Interviewer: The target is a carboxypeptidase regulatory-like domain-containing protein from Rufibacter.

Target sequence: MKPRYQFIFITSLLFLTSCDCYQRVQGKVVDLKSGLPLENVSVSNPVKENSKTETDSLGQFELAGISGGFSCPPMSVVVEKAGFKRLETSIPAGGFQVIKLEKSE

Starting nanobody, numbered sequentially along the chain: QVQLVESGGGLVQAGGSLRLSCAASRSSLGIAIMGWYRQAPGKQRELVADIQSNGETYYADSVKGRFTIARDNAKNTAYLQMNSLKPEDTAVYYCNAIPPGLGAPQLWGQGTQVTVSS

This is the structural model for those sequences.
Amino acid sequence: MKPRYQFIFITSLLFLTSCDCYQRVQGKVVDLKSGLPLENVSVSNPVKENSKTETDSLGQFELAGISGGFSCPPMSVVVEKAGFKRLETSIPAGGFQVIKLEKSE
Amino acid sequence: QVQLVESGGGLVQAGGSLRLSCAASRSSLGIAIMGWYRQAPGKQRELVADIQSNGETYYADSVKGRFTIARDNAKNTAYLQMNSLKPEDTAVYYCNAIPPGLGAPQLWGQGTQVTVSS
């Protein structure tokens, strides 16, 4: 095989190893003190535009995104609700995490 | 169908120790977090301690250094070792467990009375 064809195959293999993955994370947000679920909590990925959701009446959320690489990295999330301390954390792709928010003051 | 089985409460003198346990039976997905809240008469419920499936723990400031939480993931069971008990620790202790995944509500135990006499 000519060196040119060998170079082309190597380049094509590199493209095949750089694939996107589907990051899906789930969780539940509760009040730290009472343990009660918190509705309408903003959960967002700070490094992705328009990556945001709100918790439901059970305090639950799901957030998804597309990331490059062979193995999906954890998703960074910012969790905010008026009257509560802002929290930043990360959730493994495909993971479920319980987040406890502390009231301000 | 997941049920919490609580044990280990009772009456103890100040300075004594008690160990609470809470088993979450019949959970096919395991439990994401387990822990205890407590409520004394006339007071609001407060988080005492919890432990995540990865072993990360939280303790209220009032119990740090005296209480230790642990879990056995294979048995879906948590244990709260309560040492150096004070009259202020007197309360009903409620096990709390949150299954992973969407759709299931969190679970609360029936409560275990802990009474610390002076």

Designer: Every structure and outcome here is a computed prediction, and none comes from an assay.

Interviewer: In the binder's CDR3, G103 hydrogen-bonds through its backbone to target Q60. What does G103T do?

Designer: It ranks worse than the starting design, which stays the baseline. T103 loses the bond and only grazes Q60. Glycine allows backbone angles that a branched threonine resists, so the loop may need that freedom.

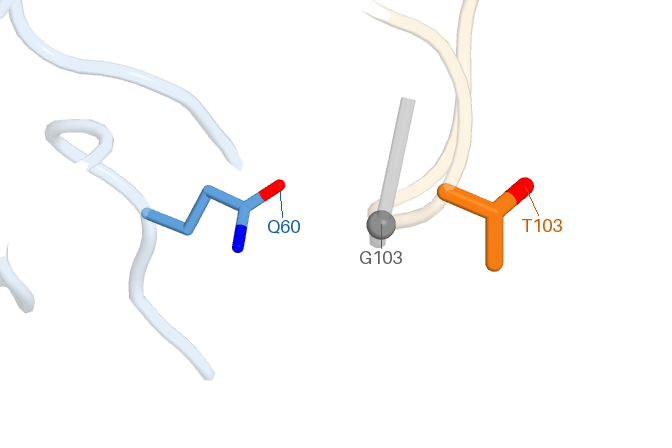
G103T is shown by target Q60, with the old side chain gray, the new one orange and target residues blue. Only one of the repeated predictions is pictured each time, with dashes for its possible hydrogen bonds; the discussion ignores those that don't recur across predictions.

Interviewer: Nearby, G101 only brushes target Q26, Q60 and F96. What about G101Y?

Designer: The ranking is essentially unchanged, and the swap isn't kept. Tyrosine makes only glancing contact with Q60 and F96, so there seems to be room for a ring but little for it to grip.

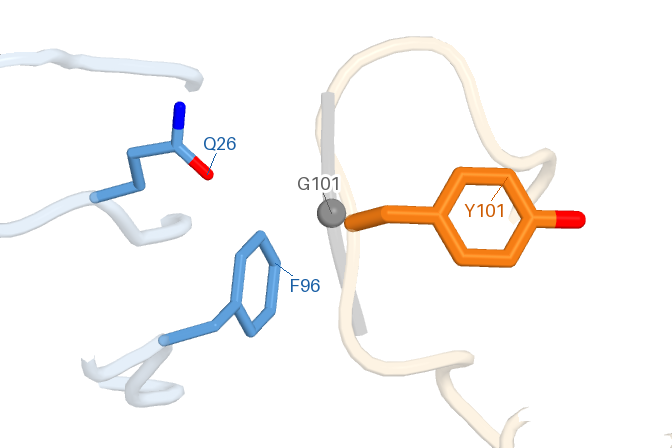
G101Y is shown with target Q26 and F96.

Interviewer: In CDR1, I33 rests against target V98. How does I33E fare?

Designer: The predicted effect is positive, and this becomes the baseline. E33 still packs against V98 and adds a salt bridge to target K100, probably the main benefit. Elsewhere, binder L47 meets that lysine, the backbone of binder A104 bonds to target Q60, and binder Q106 settles against target K28.

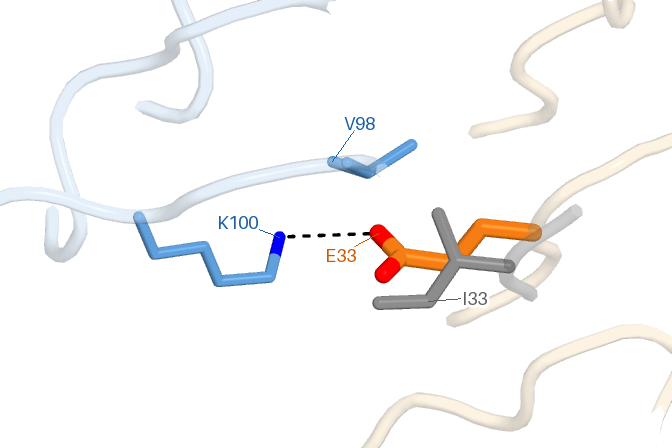
I33E is shown with target V98 and K100.

Interviewer: Then P100A+G101F, in CDR3. The proline lies against target F96, and the glycine hardly touches anything.

Designer: This mutant ranks better, and both swaps carry forward. A100 keeps the F96 contact, F101 skims target Q60 and F96, and binder Q106 gains a hydrogen bond to target K28. Since tyrosine at 101 made no difference, removing the proline may be what lets the loop settle, but neither swap is isolated.

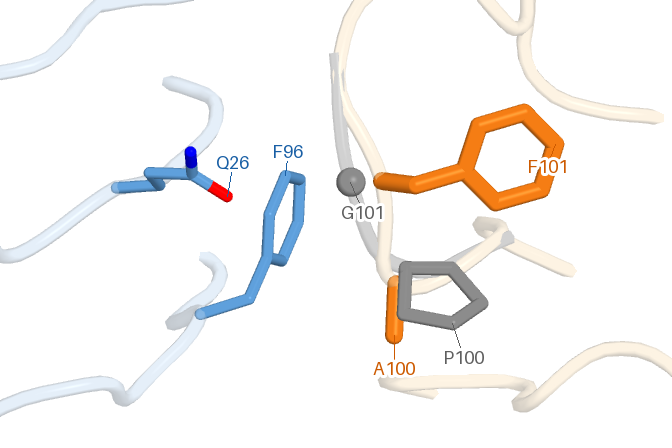
P100A and G101F are shown with target Q26 and F96.

Interviewer: What about Q52Y+G103Y+A104W? Q52, in CDR2, has no stable contact, while G103 and A104 both make backbone bonds to target Q60.

Designer: It ranks far worse than the baseline. Y52 reaches target V98 and Y103 keeps its bond, but the backbone of W104 bonds to target K28 instead. Binder Q106 loses both its packing and its bond with that lysine. Two adjacent rings may rearrange the loop, though the blame can't be divided.

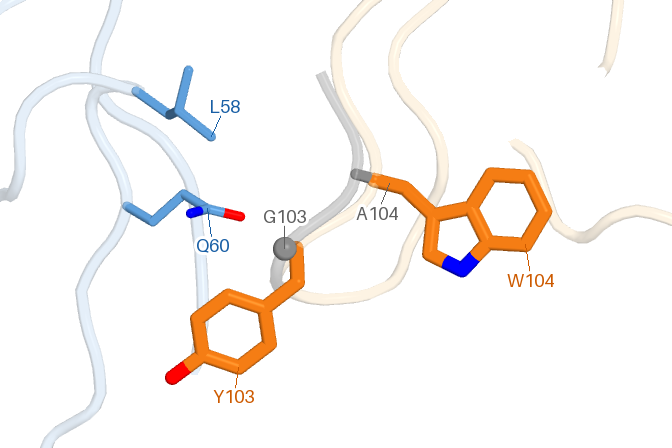
G103Y and A104W are shown with target L58 and Q60.

Interviewer: E33Y+L102S changes the glutamate touching target V98 and K100, and the CDR3 leucine lying across target Q26, Q60 and E62. The result?

Designer: The predicted effect is negative. Y33 keeps V98 but cannot form the salt bridge, and S102 scarcely reaches Q26 and Q60. Despite new contacts from binder Q52 and I98, framework Y37 and L47 lose hydrogen bonds, and A100 leaves target F96. The lost charge and the lost packing could both matter.

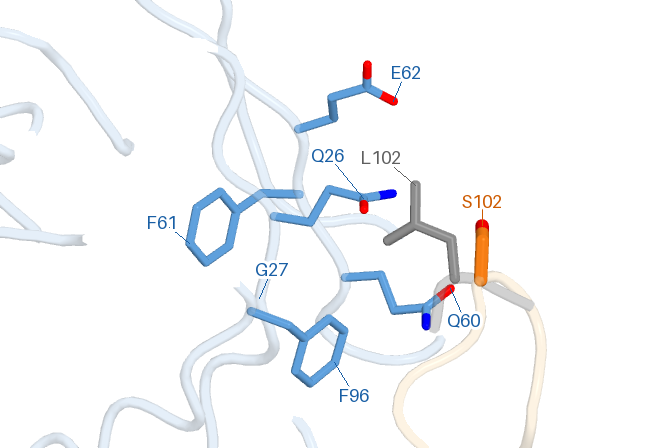
L102S is shown with target Q26, G27, Q60, F61, E62 and F96.

Interviewer: And D50E+L102S+G103K? D50, in CDR2, forms a salt bridge with target K100, L102 covers its three target residues, and G103 bonds to target Q60.

Designer: That ranks far worse, so the baseline stands. E50 keeps the salt bridge and K103 the backbone bond. However, S102 again gives up the leucine's packing, and binder Q106 comes away from target K28, which now bonds to the binder's A104 backbone. The trouble seems likelier to lie in CDR3.

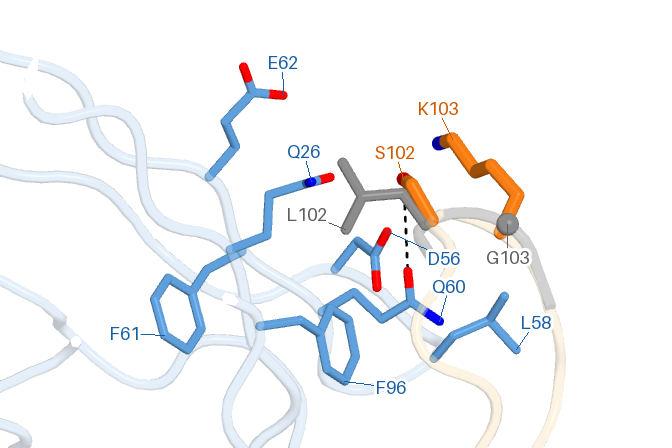
L102S and G103K are shown with target Q26, D56, L58, Q60, F61, E62 and F96.

Interviewer: Binder I98, early in CDR3, sits against target K28 and V98. What happens with I98F?

Designer: It ranks worse. The ring keeps both contacts and adds target V30, but the loop's other contacts shift. Binder L102 trades target E62 for F96, A104 switches its bond from target Q60 to K28, and Q106 loses its bond to K28. The extra bulk probably nudges the loop out of place.

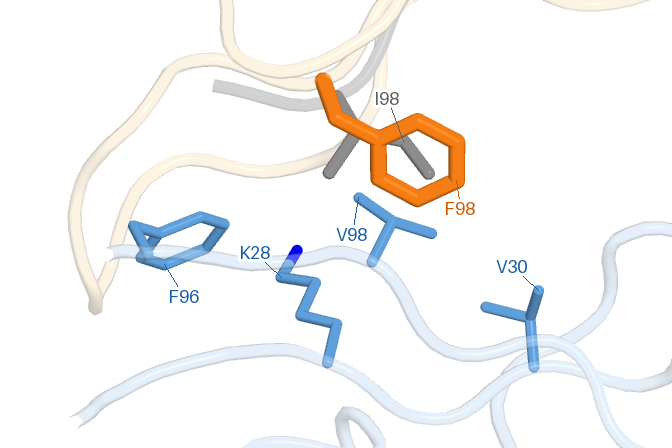
I98F is shown with target K28, V30, F96 and V98.

Interviewer: Take A100L+L102W+G103P. The old residues touch target F96, the Q26, Q60 and E62 patch, and Q60, respectively.

Designer: Here the predicted effect is strongly negative. L100 still meets F96, but W102 packs only against Q60, and P103 just brushes target L58 and Q60. Binder Q106 also loses its bond to target K28. Proline has no backbone NH and restricts the chain, which plausibly hurts where a glycine was bonding.

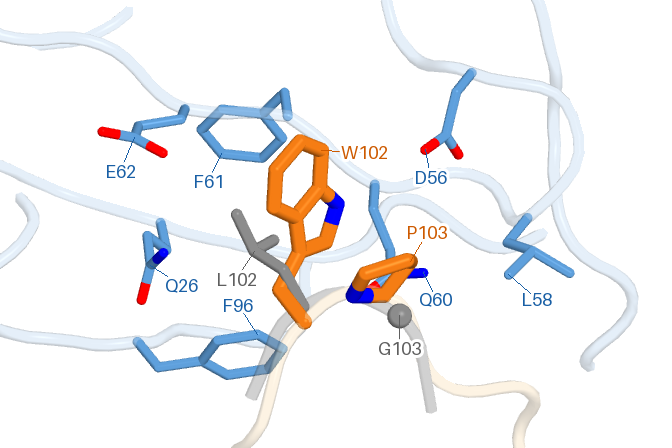
L102W and G103P are shown with target Q26, D56, L58, Q60, F61, E62 and F96.

Interviewer: How about A100D+Q106F? A100 contacts target F96. Q106, late in CDR3, packs against target K28 and hydrogen-bonds to it and to the backbone of target G35.

Designer: The mutant ranks far worse. F106 lies against target K28, V30 and P37, but its ring can make neither bond, and D100 puts a charge against the hydrophobic F96. Two new backbone bonds reach K28, while binder R45, I98 and L102 each lose a contact. Either mismatch in polarity could contribute.

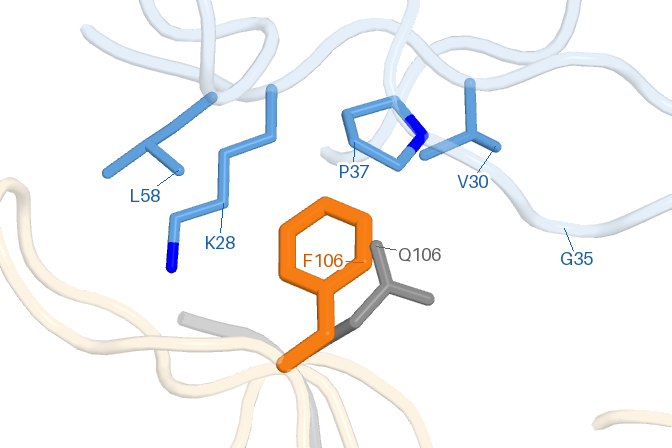
Q106F is shown with target K28, V30, G35, P37 and L58.

Interviewer: L102R+G103R replaces the leucine over target Q26, Q60 and E62 and the glycine bonded to Q60. How does it compare?

Designer: Far worse than the baseline, by the ranking. R103 preserves the backbone bond, but R102 barely reaches Q60 and forms no salt bridge with E62. Binder I98 also loses target K28. Two long, charged side chains seem a poor substitute for compact packing and a flexible backbone.

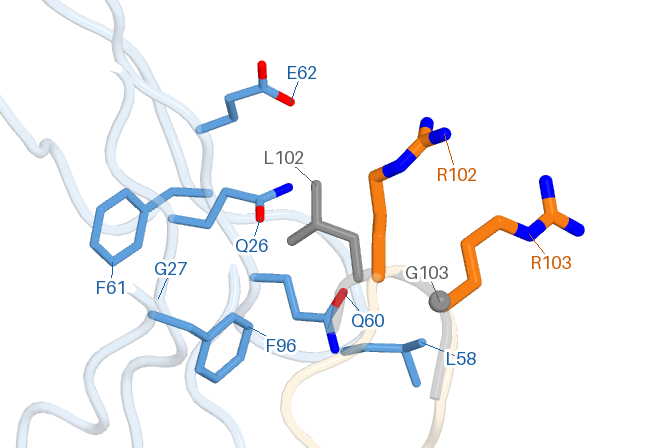
L102R and G103R are shown with target Q26, G27, L58, Q60, F61, E62 and F96.

Interviewer: Consider E33L+Y58D+Q106D. E33 touches target V98 and K100, Y58 in CDR2 leans on target L32, and Q106 links target K28 and G35.

Designer: The predicted effect is negative. D58 forms a salt bridge with target K100, and D106 forms one with K28. But L33 keeps only V98, D106 misses G35, and binder Y37 loses its bond to K100. The new charge pairs apparently don't make up for what they replace.

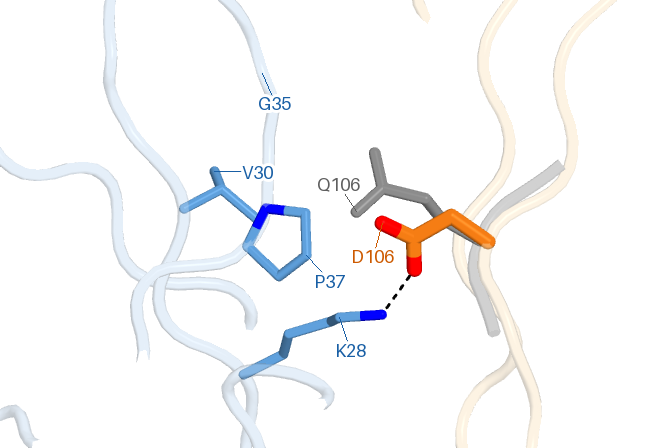
Q106D is shown with target K28, V30, G35 and P37.

Interviewer: A104 bonds to target Q60 through its backbone. What does A104G do?

Designer: It ranks worse. G104 only grazes target K28 and Q60, and binder Q106 loses its bond to K28. The alanine's methyl group may steady the loop, whereas a second consecutive glycine loosens it.

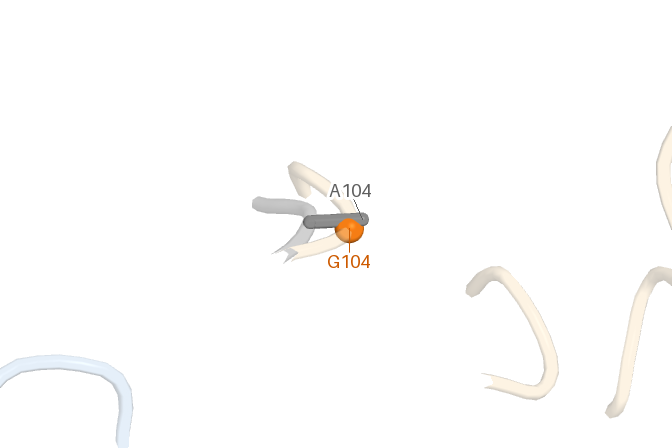
A104G is shown, with no target residue close enough to draw.

Interviewer: What of Q52N+Y58N+F101R? Q52 has no lasting contact, Y58 rests on target L32, and F101 skims target Q60 and F96.

Designer: The predicted effect is positive, and all three swaps enter the baseline. Neither asparagine makes a steady contact, so the tyrosine's packing appears dispensable. R101 gains a backbone bond to Q60. That could explain the gain, but it isn't a bond from the arginine's charged group, and no swap is tested alone.

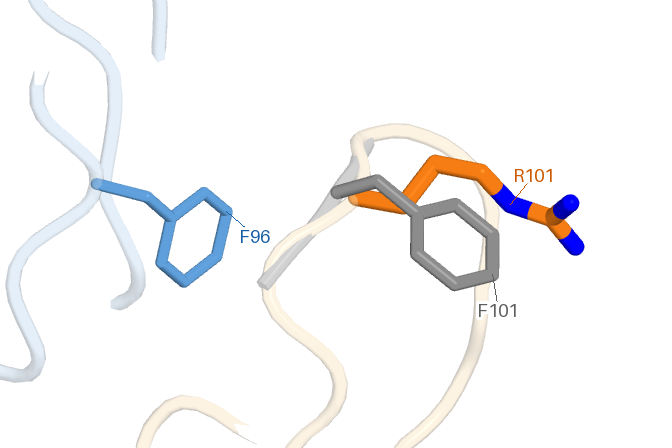
F101R is shown with target F96.

Interviewer: From that baseline, how does A100V do, where the alanine meets target F96?

Designer: This one ranks worse. Valine keeps the contact, but binder R101 loses its backbone bond to target Q60. A branched side chain probably constrains the neighbouring backbone, which would fit the poor showing of the mutants with larger residues here.

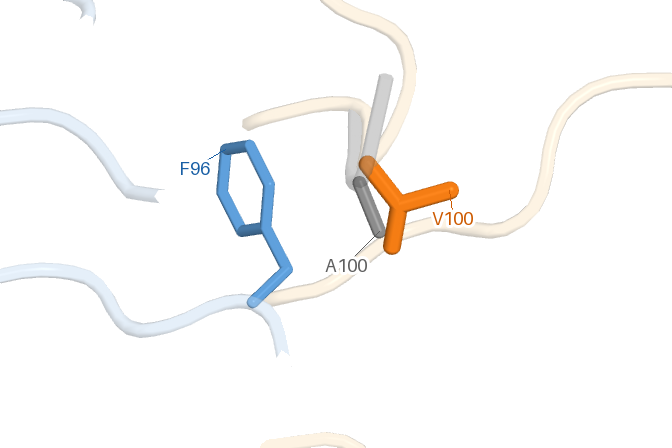
A100V is shown with target F96.

Interviewer: And R101H+L102G+G103F? R101 and G103 make backbone bonds to target Q60, and L102 between them covers target Q26, Q60 and E62.

Designer: The predicted effect is large and negative. F103 keeps its bond and packs against Q60, but H101 and G102 make only faint contacts. Binder Q106 also lets go of target K28. Moving the bulk from 102 to 103 likely unsettles the loop.

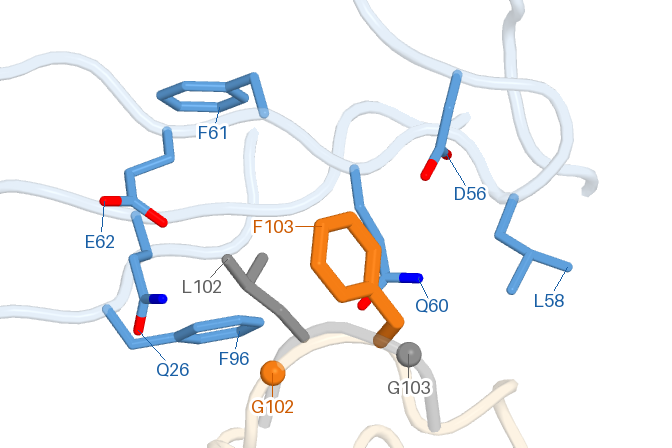
L102G and G103F are shown with target Q26, D56, L58, Q60, F61, E62 and F96.

Interviewer: Now D50G+L102F+P105K. D50 pairs with target K100, L102 covers its usual patch, and P105 in CDR3 lightly touches target L58.

Designer: It ranks far worse. F102 packs against target Q26, Q60 and F61, and K105 against L58, but G50 cannot form the salt bridge. Binder Y37, R101 and Q106 lose their bonds to target K100, Q60 and K28, respectively. Added packing apparently can't offset so many polar losses.

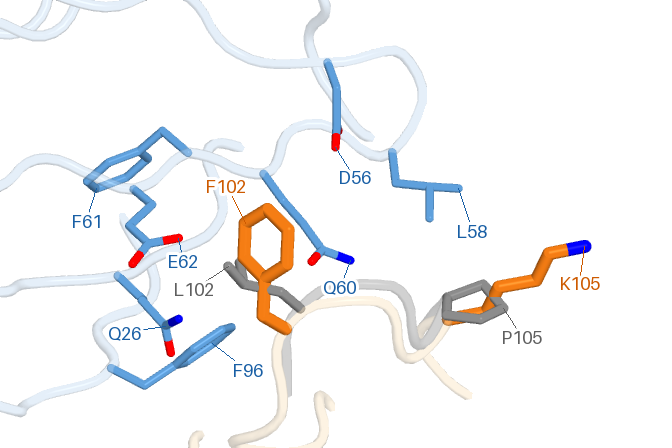
L102F and P105K are shown with target Q26, D56, L58, Q60, F61, E62 and F96.

Interviewer: What about E33L+A100V+L102Q? The old residues contact target V98 and K100, then F96, then Q26, Q60 and E62.

Designer: The predicted effect is strongly negative. The binder can't be placed reliably on the target, so there are no contacts to interpret. Leucine cannot supply the salt bridge, and A100V ranks worse by itself, so several penalties may add up.

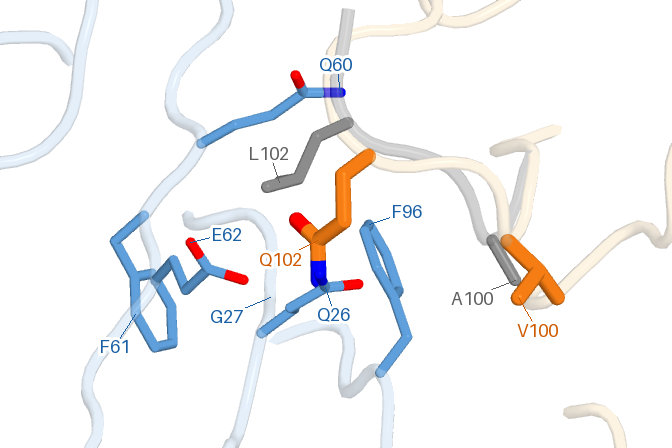
A100V and L102Q, laid onto the earlier design's pose, are shown with target Q26, G27, Q60, F61, E62 and F96.

Interviewer: How does A104G fare on the current baseline, where the alanine still bonds to target Q60?

Designer: Again it ranks worse. This time G104 keeps its bond, but binder R101 loses its bond to Q60 and Q106 its bond to target K28. Across both backgrounds, alanine seems to matter by supporting its neighbours.

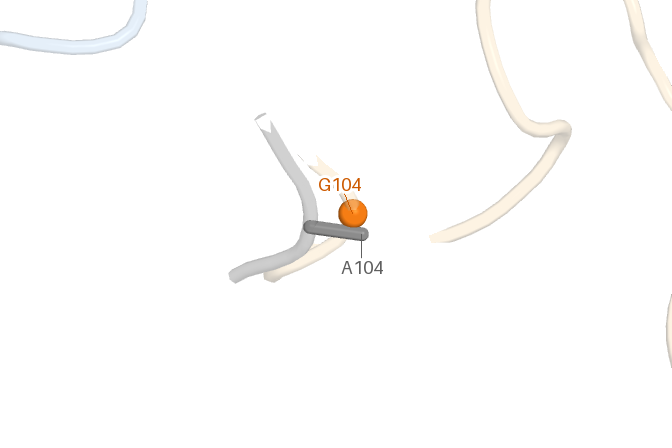
A104G is shown, with no target residue near enough to appear.

Interviewer: Which design comes out best overall?

Designer: The one carrying I33E+Q52N+Y58N+P100A+G101R. It ranks far better than the start, and its predicted interface is confident.

Its sequence is: QVQLVESGGGLVQAGGSLRLSCAASRSSLGIAEMGWYRQAPGKQRELVADINSNGETNYADSVKGRFTIARDNAKNTAYLQMNSLKPEDTAVYYCNAIPARLGAPQLWGQGTQVTVSS

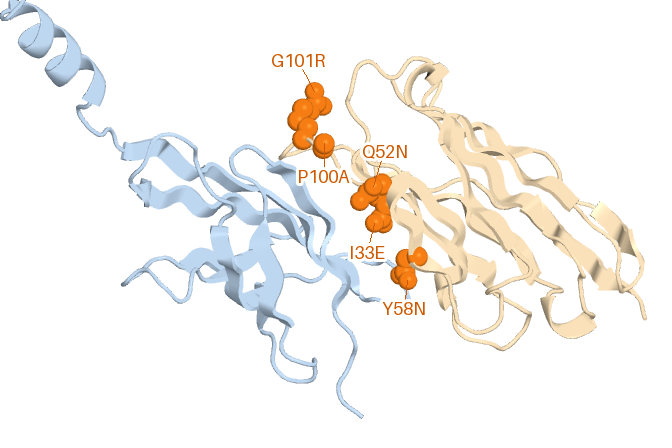
The whole final complex is shown with the target pale blue, the binder pale orange and the side chains that differ from the start as orange spheres.

Interviewer: What does this target want from a binder?

Designer: The predictions favor acidic side chains at binder 33 and 50, pairing with target K100, plus a hydrogen bond to that lysine from Y37. Framework Y37, R45 and W108 hold the target's K33 to G35 loop, though none of them is varied. Modest hydrophobic residues suit the rest of that face: binder A32 and A100 against target F96, and binder I98 against target K28 and V98.

In CDR3, they favor backbone bonds to target Q60 from binder 101, 103 and 104. Position 101 accepts varied side chains, while 103 does best as glycine and 104 as alanine. Leucine at 102 covers target Q26, Q60 and E62, and glutamine at 106 bonds to both target K28 and G35. Every mutant replacing either ranks worse, although always alongside other swaps.

The predictions argue against removing the acids, enlarging binder 98, 100 or 103, and putting glycine at 104. Extra bulk or new salt bridges tend not to pay when they disturb the existing hydrogen bonds.